# Shaping a minibinder for a DUF3305 protein

The target, a DUF3305 domain-containing protein from Oceanospirillaceae: MTQAHTPTLNLWHLWLRLDKKVSLSRGWESIQWQVAEVSHQPLQHADAVPLQLQLYRDERSAYRFNLSSQAPKLFVICEEREEGMIPRIISACQDEAADYMDAGQPVLDLPMPAAIHAWIEAFMAHHGEWVDPRDAKRRMRGQPREEPQHE

The starting minibinder, 92 residues long: QHASLLNAISMFARLEENRDEMSPDMYGIILEVLAEQMEASEGAEDALEAAVEQAEAEGSDDSASKASLLRRYRRLKRRIREQLDEFRAAEQ

The two are predicted to dock like this:
Amino acid sequence: MTQAHTPTLNLWHLWLRLDKKVSLSRGWESIQWQVAEVSHQPLQHADAVPLQLQLYRDERSAYRFNLSSQAPKLFVICEEREEGMIPRIISACQDEAADYMDAGQPVLDLPMPAAIHAWIEAFMAHHGEWVDPRDAKRRMRGQPREEPQHE
Amino acid sequence: QHASLLNAISMFARLEENRDEMSPDMYGIILEVLAEQMEASEGAEDALEAAVEQAEAEGSDDSASKASLLRRYRRLKRRIREQLDEFRAAEQ
């Protein structure tokens, strides 16, 4: 039984909640945002948002770099608004996160959930070891992977 | 020589450990990937089977470990097929 959309190997649907940690140091208030929860199922919290973690075949070296580290992470690119911090993009690619940080966007991280780790390994095994049947004709004709990634 | 078989065993163990932390649809998609990996590893499985036969005929010290790996891998294939059949039946 499928929902309203067809799942694919390159897309992980998740729900994410940010939390604000207020610290008092030497009489000064310090506010730190953090990822409080991540789940493959809807969260009951009013602040929870749905996000989609997208994988791209041309980023596989970045994913291997992440997964081979001592502490694999996910990166959450956020937008700071008057009413708080709003998560907008979640990525497994550190270079993407760094590009957004350089552009002035807040970026948080979280430990990569083990299920997502297993999923990314499967993605890389599928695309790194085999020619995708649907892509075979394009690659044999020298066409690059240029499908737009609008989300 | 047997890295692809060990990788498949490791990937499935990790998948099973985290089954409750992913949607049933994604679990099934990853099972399909494992089935493709196992099909691609048919040559490595055949090589291991031959190595087991040779090691047993020669009385080699590593014959038991090779036979154990082959049994584990074949058990893995059966489990993946069973779960994949369940997934496909539930889609109906």
């Amino acid at each position: 039984m499928t929902q309203a959309h067809t799942p694919t190997l390159n897309l992980w649907h998740l729900w994410l909640r940010l939390d604000k940690k207020v610290s008092l140091s030497r009489g000064w208030e310090s506010i730190q945002w953090q990822v409080a929860e991540v789940s493959h199922q809807p969260l009951q919290h009013a602040d929870a948002v749905p996000l989609q973690l997208q994988l791209y075949r041309d980023e596989r070296s970045a994913y291997r770099f992440n997964l081979s580290s001592q502490a694999p992470k996910l990166f959450v690119i956020c937008e700071e608004r008057e009413e708080g911090m709003i998560p907008r993009i979640i990525s497994a690619c550190q270079d993407e996160a760094a590009d957004y940080m350089d552009a002035g966007q807040p970026v948080l991280d979280l430990p990569m959930p083990a299920a997502i780790h297993a999923w990314i390994e499967a993605f890389m095994a599928h695309h790194g070891e085999w020619v995708d049947p649907r892509d075979a004709k394009r690659r044999m004709r020298g066409q690059p992977r240029e499908e737009p990634q609008h989300e | 020589q047997h890295a692809s078989l060990l990788n498949a065993i490791s990937m499935f163990a990790r998948l099973e450990e985290n089954r409750d932390e992913m949607s049933p649809d994604m679990y099934g998609i990853i099972l399909e990937v494992l089935a493709e990996q196992m099909e691609a590893s048919e040559g490595a499985e055949d090589a291991l089977e031959a190595a087991v036969e040779q090691a047993e005929a020669e009385g080699s010290d590593d014959s038991a470990s090779k036979a154990s790996l082959l049994r584990r891998y074949r058990r893995l294939k059966r489990r993946i097929r069973e779960q994949l059949d369940e997934f496909r039946a539930a889609e109906q």

The site centres on an alanine-rich target helix spanning Ala114 to His126 and bearing Trp119. Nearby lie the target's strand residue Trp12 and loop residues Pro7, Thr8, Leu9 and His40. The binder meets this surface with its first two helices and their connecting loop.

All structures and binding outcomes here are computed, not measured. Each variant changes the incumbent, meaning the best binder so far, and is compared with it. Residues belong to the binder unless identified as the target's.

## Methionine 11 to leucine, glutamate 21 to tyrosine, methionine 22 to asparagine, methionine 26 to leucine

Q: How would you characterise these changes' effect on binding?

A: Unfavourable: predicted binding suffers greatly. Originally, Met11 rests on target Ala122 and Ala125, Met22 and Met26 meet target Trp12, and Glu21's backbone hydrogen-bonds to target His40. The variant docks differently, with no replacement keeping a steady contact. Losing the flexible, nonpolar methionines may spoil the fit.

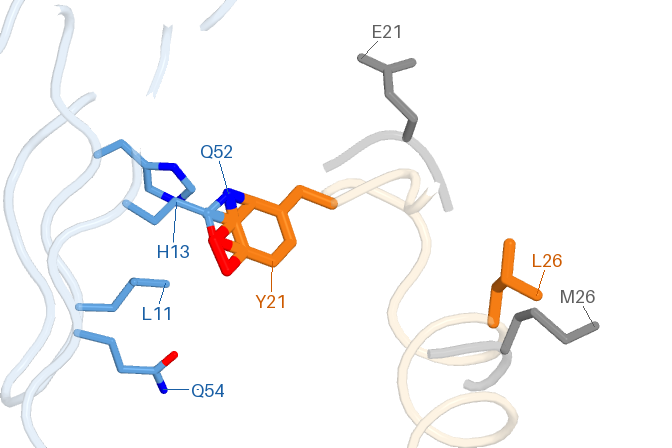
Methionine 26 to leucine and glutamate 21 to tyrosine (old gray, new orange), with the old binder overlaid on the new pose near target Leu11, His13, Gln52 and Gln54 (blue). In every panel, a dashed line is a polar contact in that particular model; the text counts only contacts that most of the models share.

## Serine 23 to asparagine, aspartate 25 to threonine, methionine 26 to valine, isoleucine 29 to tryptophan

Q: Could you tell me whether this combination is likely to hurt the interaction?

A: Yes, it is predicted to hurt badly. The incumbent's Met26 lies against target Trp12 and Trp119, and Ile29 along target Pro7 to Leu9. The variant has no reliable bound arrangement. Valine may be too short and tryptophan too bulky.

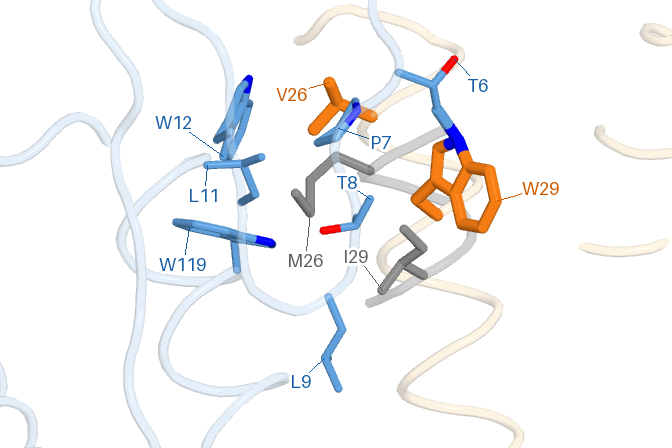
Isoleucine 29 to tryptophan and methionine 26 to valine, near target Pro7, Leu9, Trp12 and Trp119.

## Serine 4 to phenylalanine, alanine 8 to isoleucine

Q: Would you expect this pair to loosen the binder's hold?

A: No, the predicted hold tightens, and this variant becomes the incumbent. Neither first-helix position steadily touches the target before or after gaining its larger, nonpolar side chain, so contacts do not explain the gain.

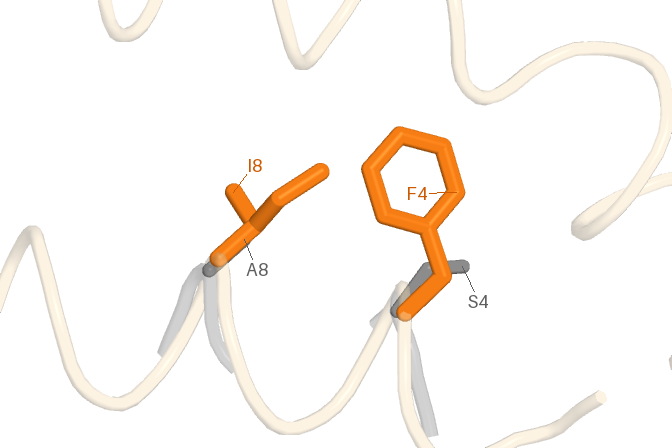
Serine 4 to phenylalanine and alanine 8 to isoleucine, with no target residue close enough to draw.

## Isoleucine 29 to valine, isoleucine 30 to leucine

Q: How do you evaluate the effect on affinity?

A: Predicted affinity is about the same, so the incumbent stays. In the second helix, Val29 keeps target Leu9 but loses target Pro7 and Thr8, while Leu30 keeps target Trp119 but loses target Ala122. The remaining hydrophobic packing apparently suffices.

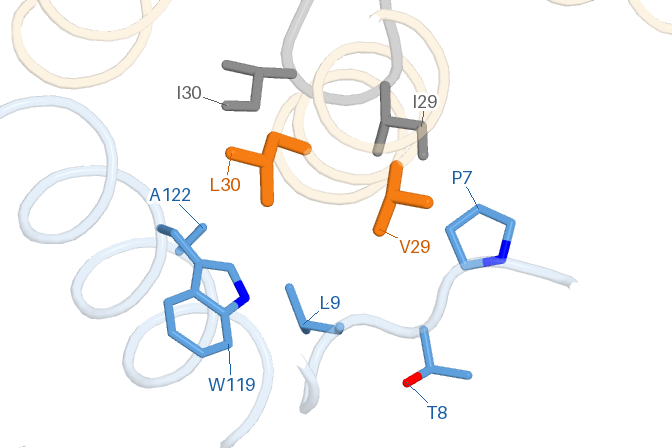
Isoleucine 29 to valine and isoleucine 30 to leucine, near target Pro7, Leu9, Trp119 and Ala122.

## Methionine 26 to phenylalanine, glutamate 36 to threonine

Q: What is this pair's effect on binding?

A: Strongly unfavourable, by prediction. The incumbent sets Met26 against target Trp12 and Trp119 and hydrogen-bonds Glu36 to target His126; the variant cannot be placed confidently. A rigid ring may crowd the tryptophans, and threonine may fall short of the histidine.

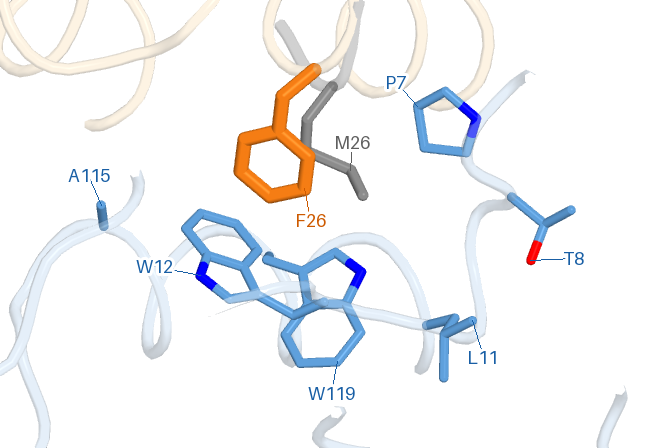
Methionine 26 to phenylalanine, overlaid on the earlier pose near target Trp12 and Trp119.

## Alanine 3 to glycine, methionine 11 to isoleucine, serine 23 to histidine, alanine 40 to lysine

Q: Are these changes likely to hurt the interaction?

A: No, they are predicted to help, and all four enter the incumbent. Position 11 keeps target Ala122 and trades target Ala125 for target Glu121. Where Ser23 only grazes target His40, His23 settles against target Pro7. Arg14 also gains target Ala114, and Met26 gains target Pro7. Fuller packing around the proline may help, though no single change can take the credit. Positions 3 and 40 remain without steady contacts.

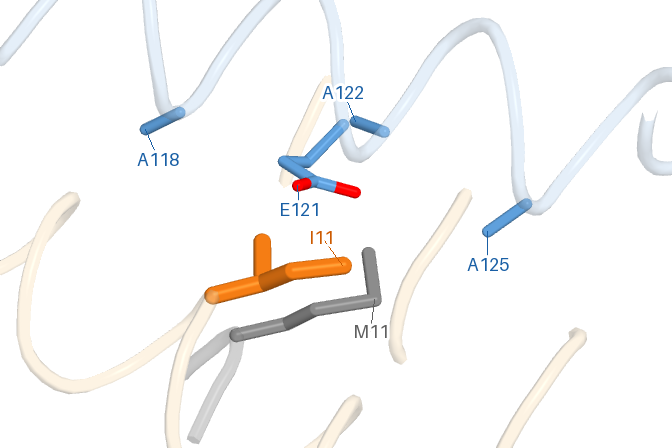
Methionine 11 to isoleucine, near target Ala118, Glu121, Ala122 and Ala125.

## Asparagine 7 to phenylalanine, aspartate 20 to glycine

Q: Would you expect a looser hold from this pair?

A: Yes, the modelled hold loosens greatly. Asn7 brushes target Glu121, whereas Phe7 rests on target Ala125; position 20 skims target His40 either way. These contacts leave the loss unexplained, though glycine might make the loop too flexible.

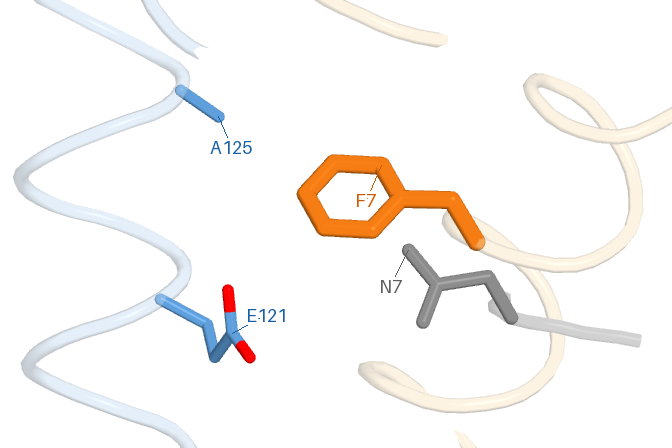
Asparagine 7 to phenylalanine, near target Glu121 and Ala125.

## Arginine 14 to methionine, asparagine 18 to glutamine

Q: What do these changes do to affinity?

A: Predicted affinity decreases. In the first helix, Met14 retains target His117 and Ala118 but exchanges target Ala114 for target Glu121. Gln18, like Asn18, covers target Ala114 and Ala115. Arginine's charge may suit the nearby glutamate, but the pair's effects cannot be separated.

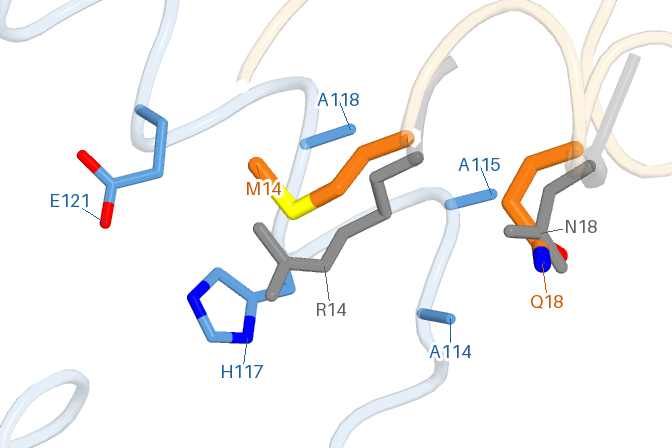
Arginine 14 to methionine and asparagine 18 to glutamine, near target Ala114, Ala115, His117, Ala118 and Glu121.

## Arginine 14 to histidine, leucine 15 to serine, isoleucine 29 to leucine, glutamine 37 to arginine

Q: How would you characterise this combination's effect?

A: Unfavourable: computed binding suffers heavily. Arg14's packing shrinks to His14's glancing contact with target Ala118, and Val33 loses target Ala122. Positions 15 and 29 keep their contacts. Arg37 adds a salt bridge to target Glu129 and Met26 gains target Leu9, but lost packing along the target helix may outweigh these gains.

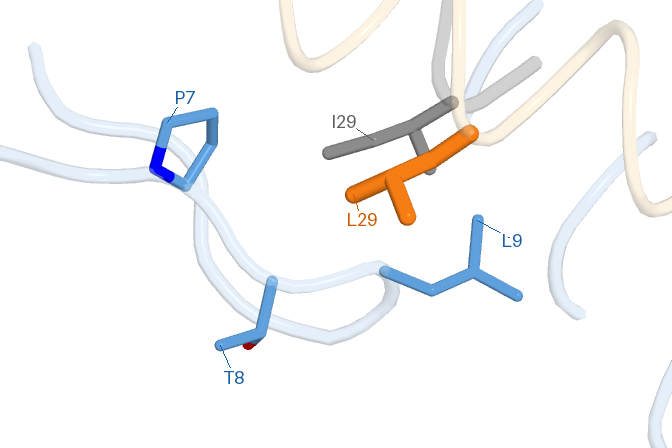
Isoleucine 29 to leucine, near target Pro7, Thr8 and Leu9.

## Arginine 14 to valine, glutamate 21 to lysine, histidine 23 to isoleucine, aspartate 25 to tyrosine

Q: Could you say whether this set hurts the interaction?

A: Yes, severely, in the prediction. The binder sits differently, with no changed position steadily engaged. Replacing Arg14 on the target helix together with His23 and Asp25 on target Pro7 may remove too much support at once.

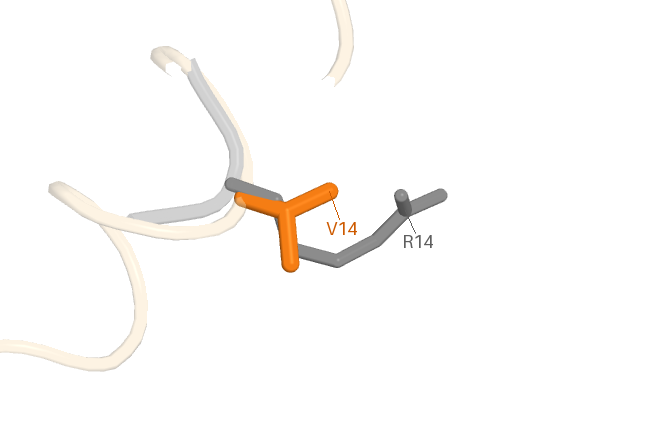
Arginine 14 to valine, with the old binder overlaid on the new pose and no target residue close enough to draw.

## Serine 10 to asparagine, aspartate 25 to glutamine

Q: Should this pair loosen the binder's hold?

A: No, the predicted hold is essentially unchanged, and the incumbent stays. Position 10 has no steady partner either way, and Gln25 leans on target Pro7 as Asp25 does. That contact seems not to need a negative charge.

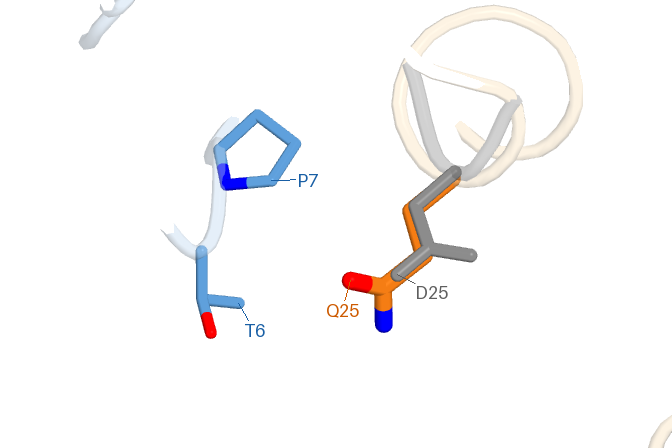
Aspartate 25 to glutamine, near target Thr6 and Pro7.

## Asparagine 7 to phenylalanine, histidine 23 to proline

Q: How does affinity respond?

A: Computed affinity decreases. Phe7 again reaches target Ala125. Pro23 meets target Trp12 and His40 instead of target Pro7, which Met26 also loses. Uncovering the target's proline may be costly; Phe7, now in two losing variants but never tested alone, is also suspect.

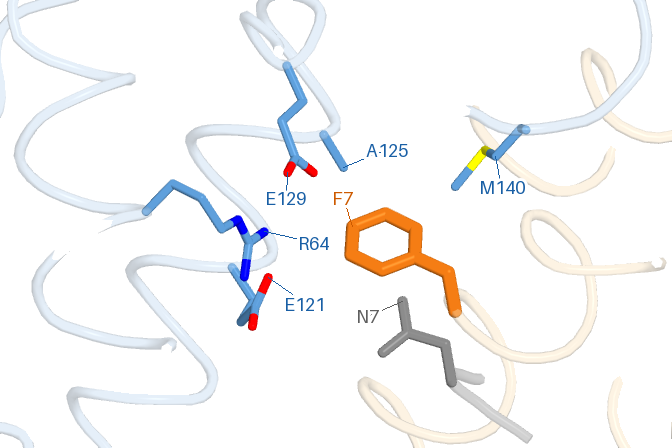
Asparagine 7 to phenylalanine, near target Glu121, Ala125 and Glu129.

## Arginine 14 to proline, methionine 26 to lysine

Q: What effect do these changes have on binding?

A: A very unfavourable one is predicted. The incumbent's Arg14 lies along the target helix and Met26 against target Pro7, Trp12 and Trp119, but the variant finds no dependable placement. Proline probably disrupts the first helix, while lysine brings charge to a nonpolar patch.

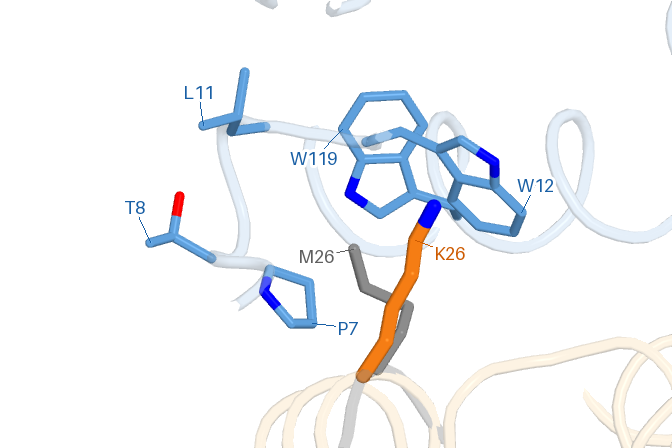
Methionine 26 to lysine, overlaid on the earlier pose near target Pro7, Trp12 and Trp119.

## Arginine 14 to lysine, glutamate 21 to methionine, methionine 22 to glutamine, glutamate 36 to glycine

Q: Is this combination likely to hurt the interaction?

A: Yes, the predicted harm is large. Lys14 loses target Ala114, Asn18 leaves the target helix, and Gly36 lacks the hydrogen bond to target His126. Gln22 trades packing against target Trp12 and Ala115 for a backbone hydrogen bond to target His40. New contacts, including Met21 against target Val38, Ser39 and Pro113, apparently cannot compensate.

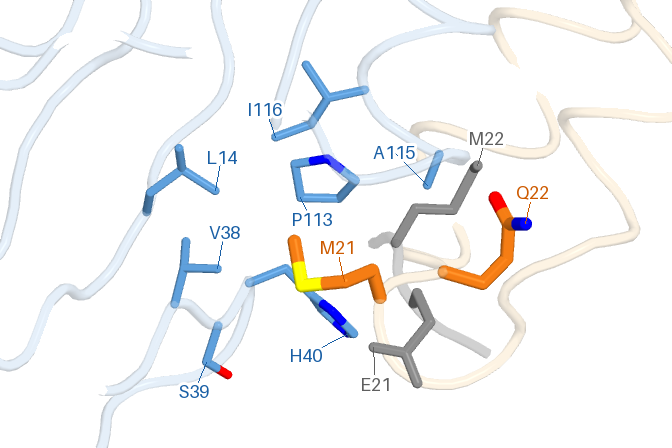
Glutamate 21 to methionine and methionine 22 to glutamine, near target Val38, Ser39, His40 and Pro113.

## Isoleucine 30 to valine, glutamine 37 to tyrosine

Q: Would you expect these changes to loosen the hold?

A: Yes, it loosens in the model. The smaller Val30 still touches target Trp119 and Ala122. Tyr37 stays against target Ala125 but lacks the hydrogen bond from Gln37 to that residue's backbone, a plausible contributor to the loss.

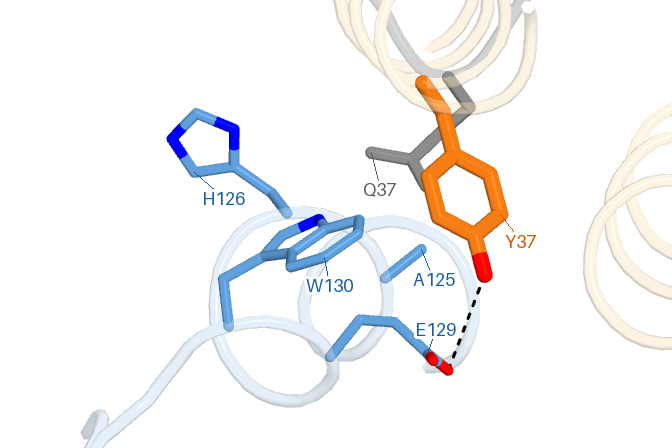
Glutamine 37 to tyrosine, near target Ala125, His126, Glu129 and Trp130.

## Asparagine 7 to alanine, histidine 23 to proline, glutamine 37 to asparagine, glutamate 82 to glutamine

Q: How do you evaluate this set's effect on affinity?

A: Predicted affinity falls sharply. Pro23 again abandons target Pro7 for target Trp12 and His40. Asn37, perhaps too short, loses the hydrogen bond to target Ala125. Ala7 gives up a faint contact with target Glu121, and position 82, in the third helix, remains unengaged.

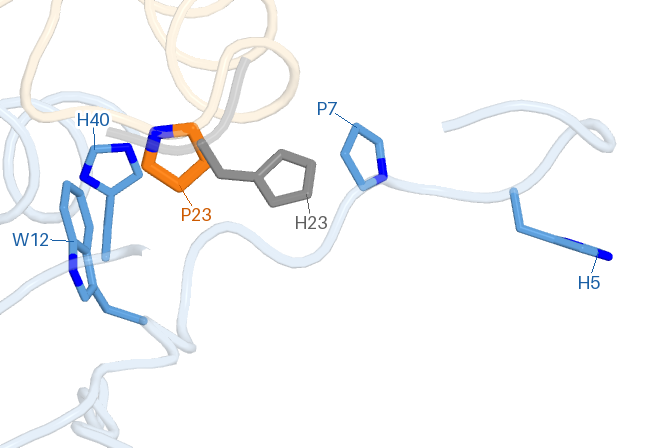
Histidine 23 to proline, near target His5, Pro7, Trp12 and His40.

## Isoleucine 11 to phenylalanine, glutamate 21 to glutamine, aspartate 25 to asparagine, glutamate 36 to lysine

Q: How would you characterise the effect on binding?

A: Unfavourable: predicted binding suffers. The binder shifts, bringing Phe11, Phe4 and Ile8 onto target Trp130. Gln21's backbone bonds to target His40, and Asn25 keeps target Pro7. However, Arg14 loses target Ala114 and Ala118, and Lys36 loses target His126. The bulky Phe11 may push the binder out of position.

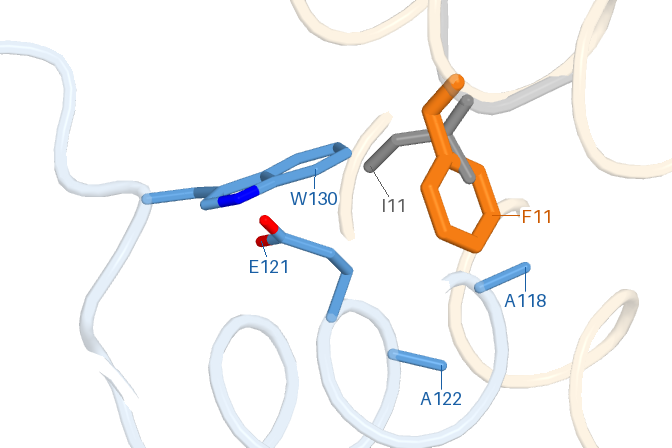
Isoleucine 11 to phenylalanine, with the old binder overlaid on the new pose near target Ala118, Glu121, Ala122 and Trp130.

## The final design and what the target wants

The best design overall: QHGFLLNIISIFARLEENRDEMHPDMYGIILEVLAEQMEKSEGAEDALEAAVEQAEAEGSDDSASKASLLRRYRRLKRRIREQLDEFRAAEQ

It is predicted to bind far better than the start. It carries serine 4 to phenylalanine and alanine 8 to isoleucine, followed by alanine 3 to glycine, methionine 11 to isoleucine, serine 23 to histidine and alanine 40 to lysine.

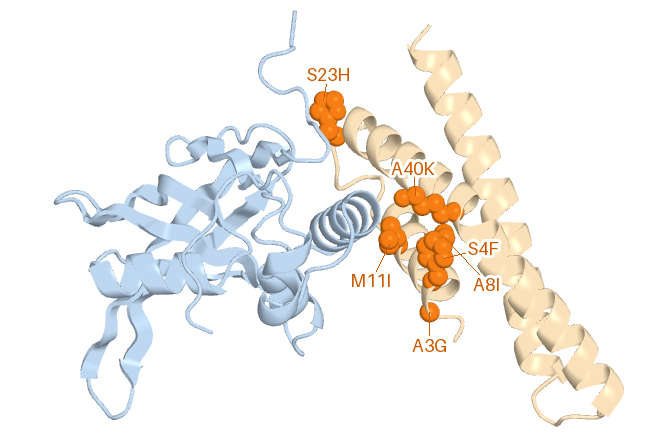
The final complex, with the target pale blue, the binder pale orange and side chains that differ from the start as orange spheres.

Because every variant combines changes, preferences at single positions are inferences. The predictions favour a nonpolar centre: flexible Met22 and Met26 against target Trp12, and aliphatic residues at 29, 30 and 33 over target Leu9, Trp119 and Ala122. Along the target helix they favour compact Ile11, long Arg14 and Asn18, with Glu36 hydrogen-bonding to target His126 and Gln37 to the backbone of target Ala125. His23's ring appears to suit target Pro7.

Valine at 29 with leucine at 30 is tolerated, as is asparagine at 10 with glutamine at 25. The predictions discourage phenylalanine at 7, proline at 23, losing the hydrogen bonds at 36 and 37, and trading central packing for new peripheral contacts. Above all, they favour keeping Arg14 and Met26: every variant replacing either fares worse, and every one replacing Met26 also loses the original binding arrangement.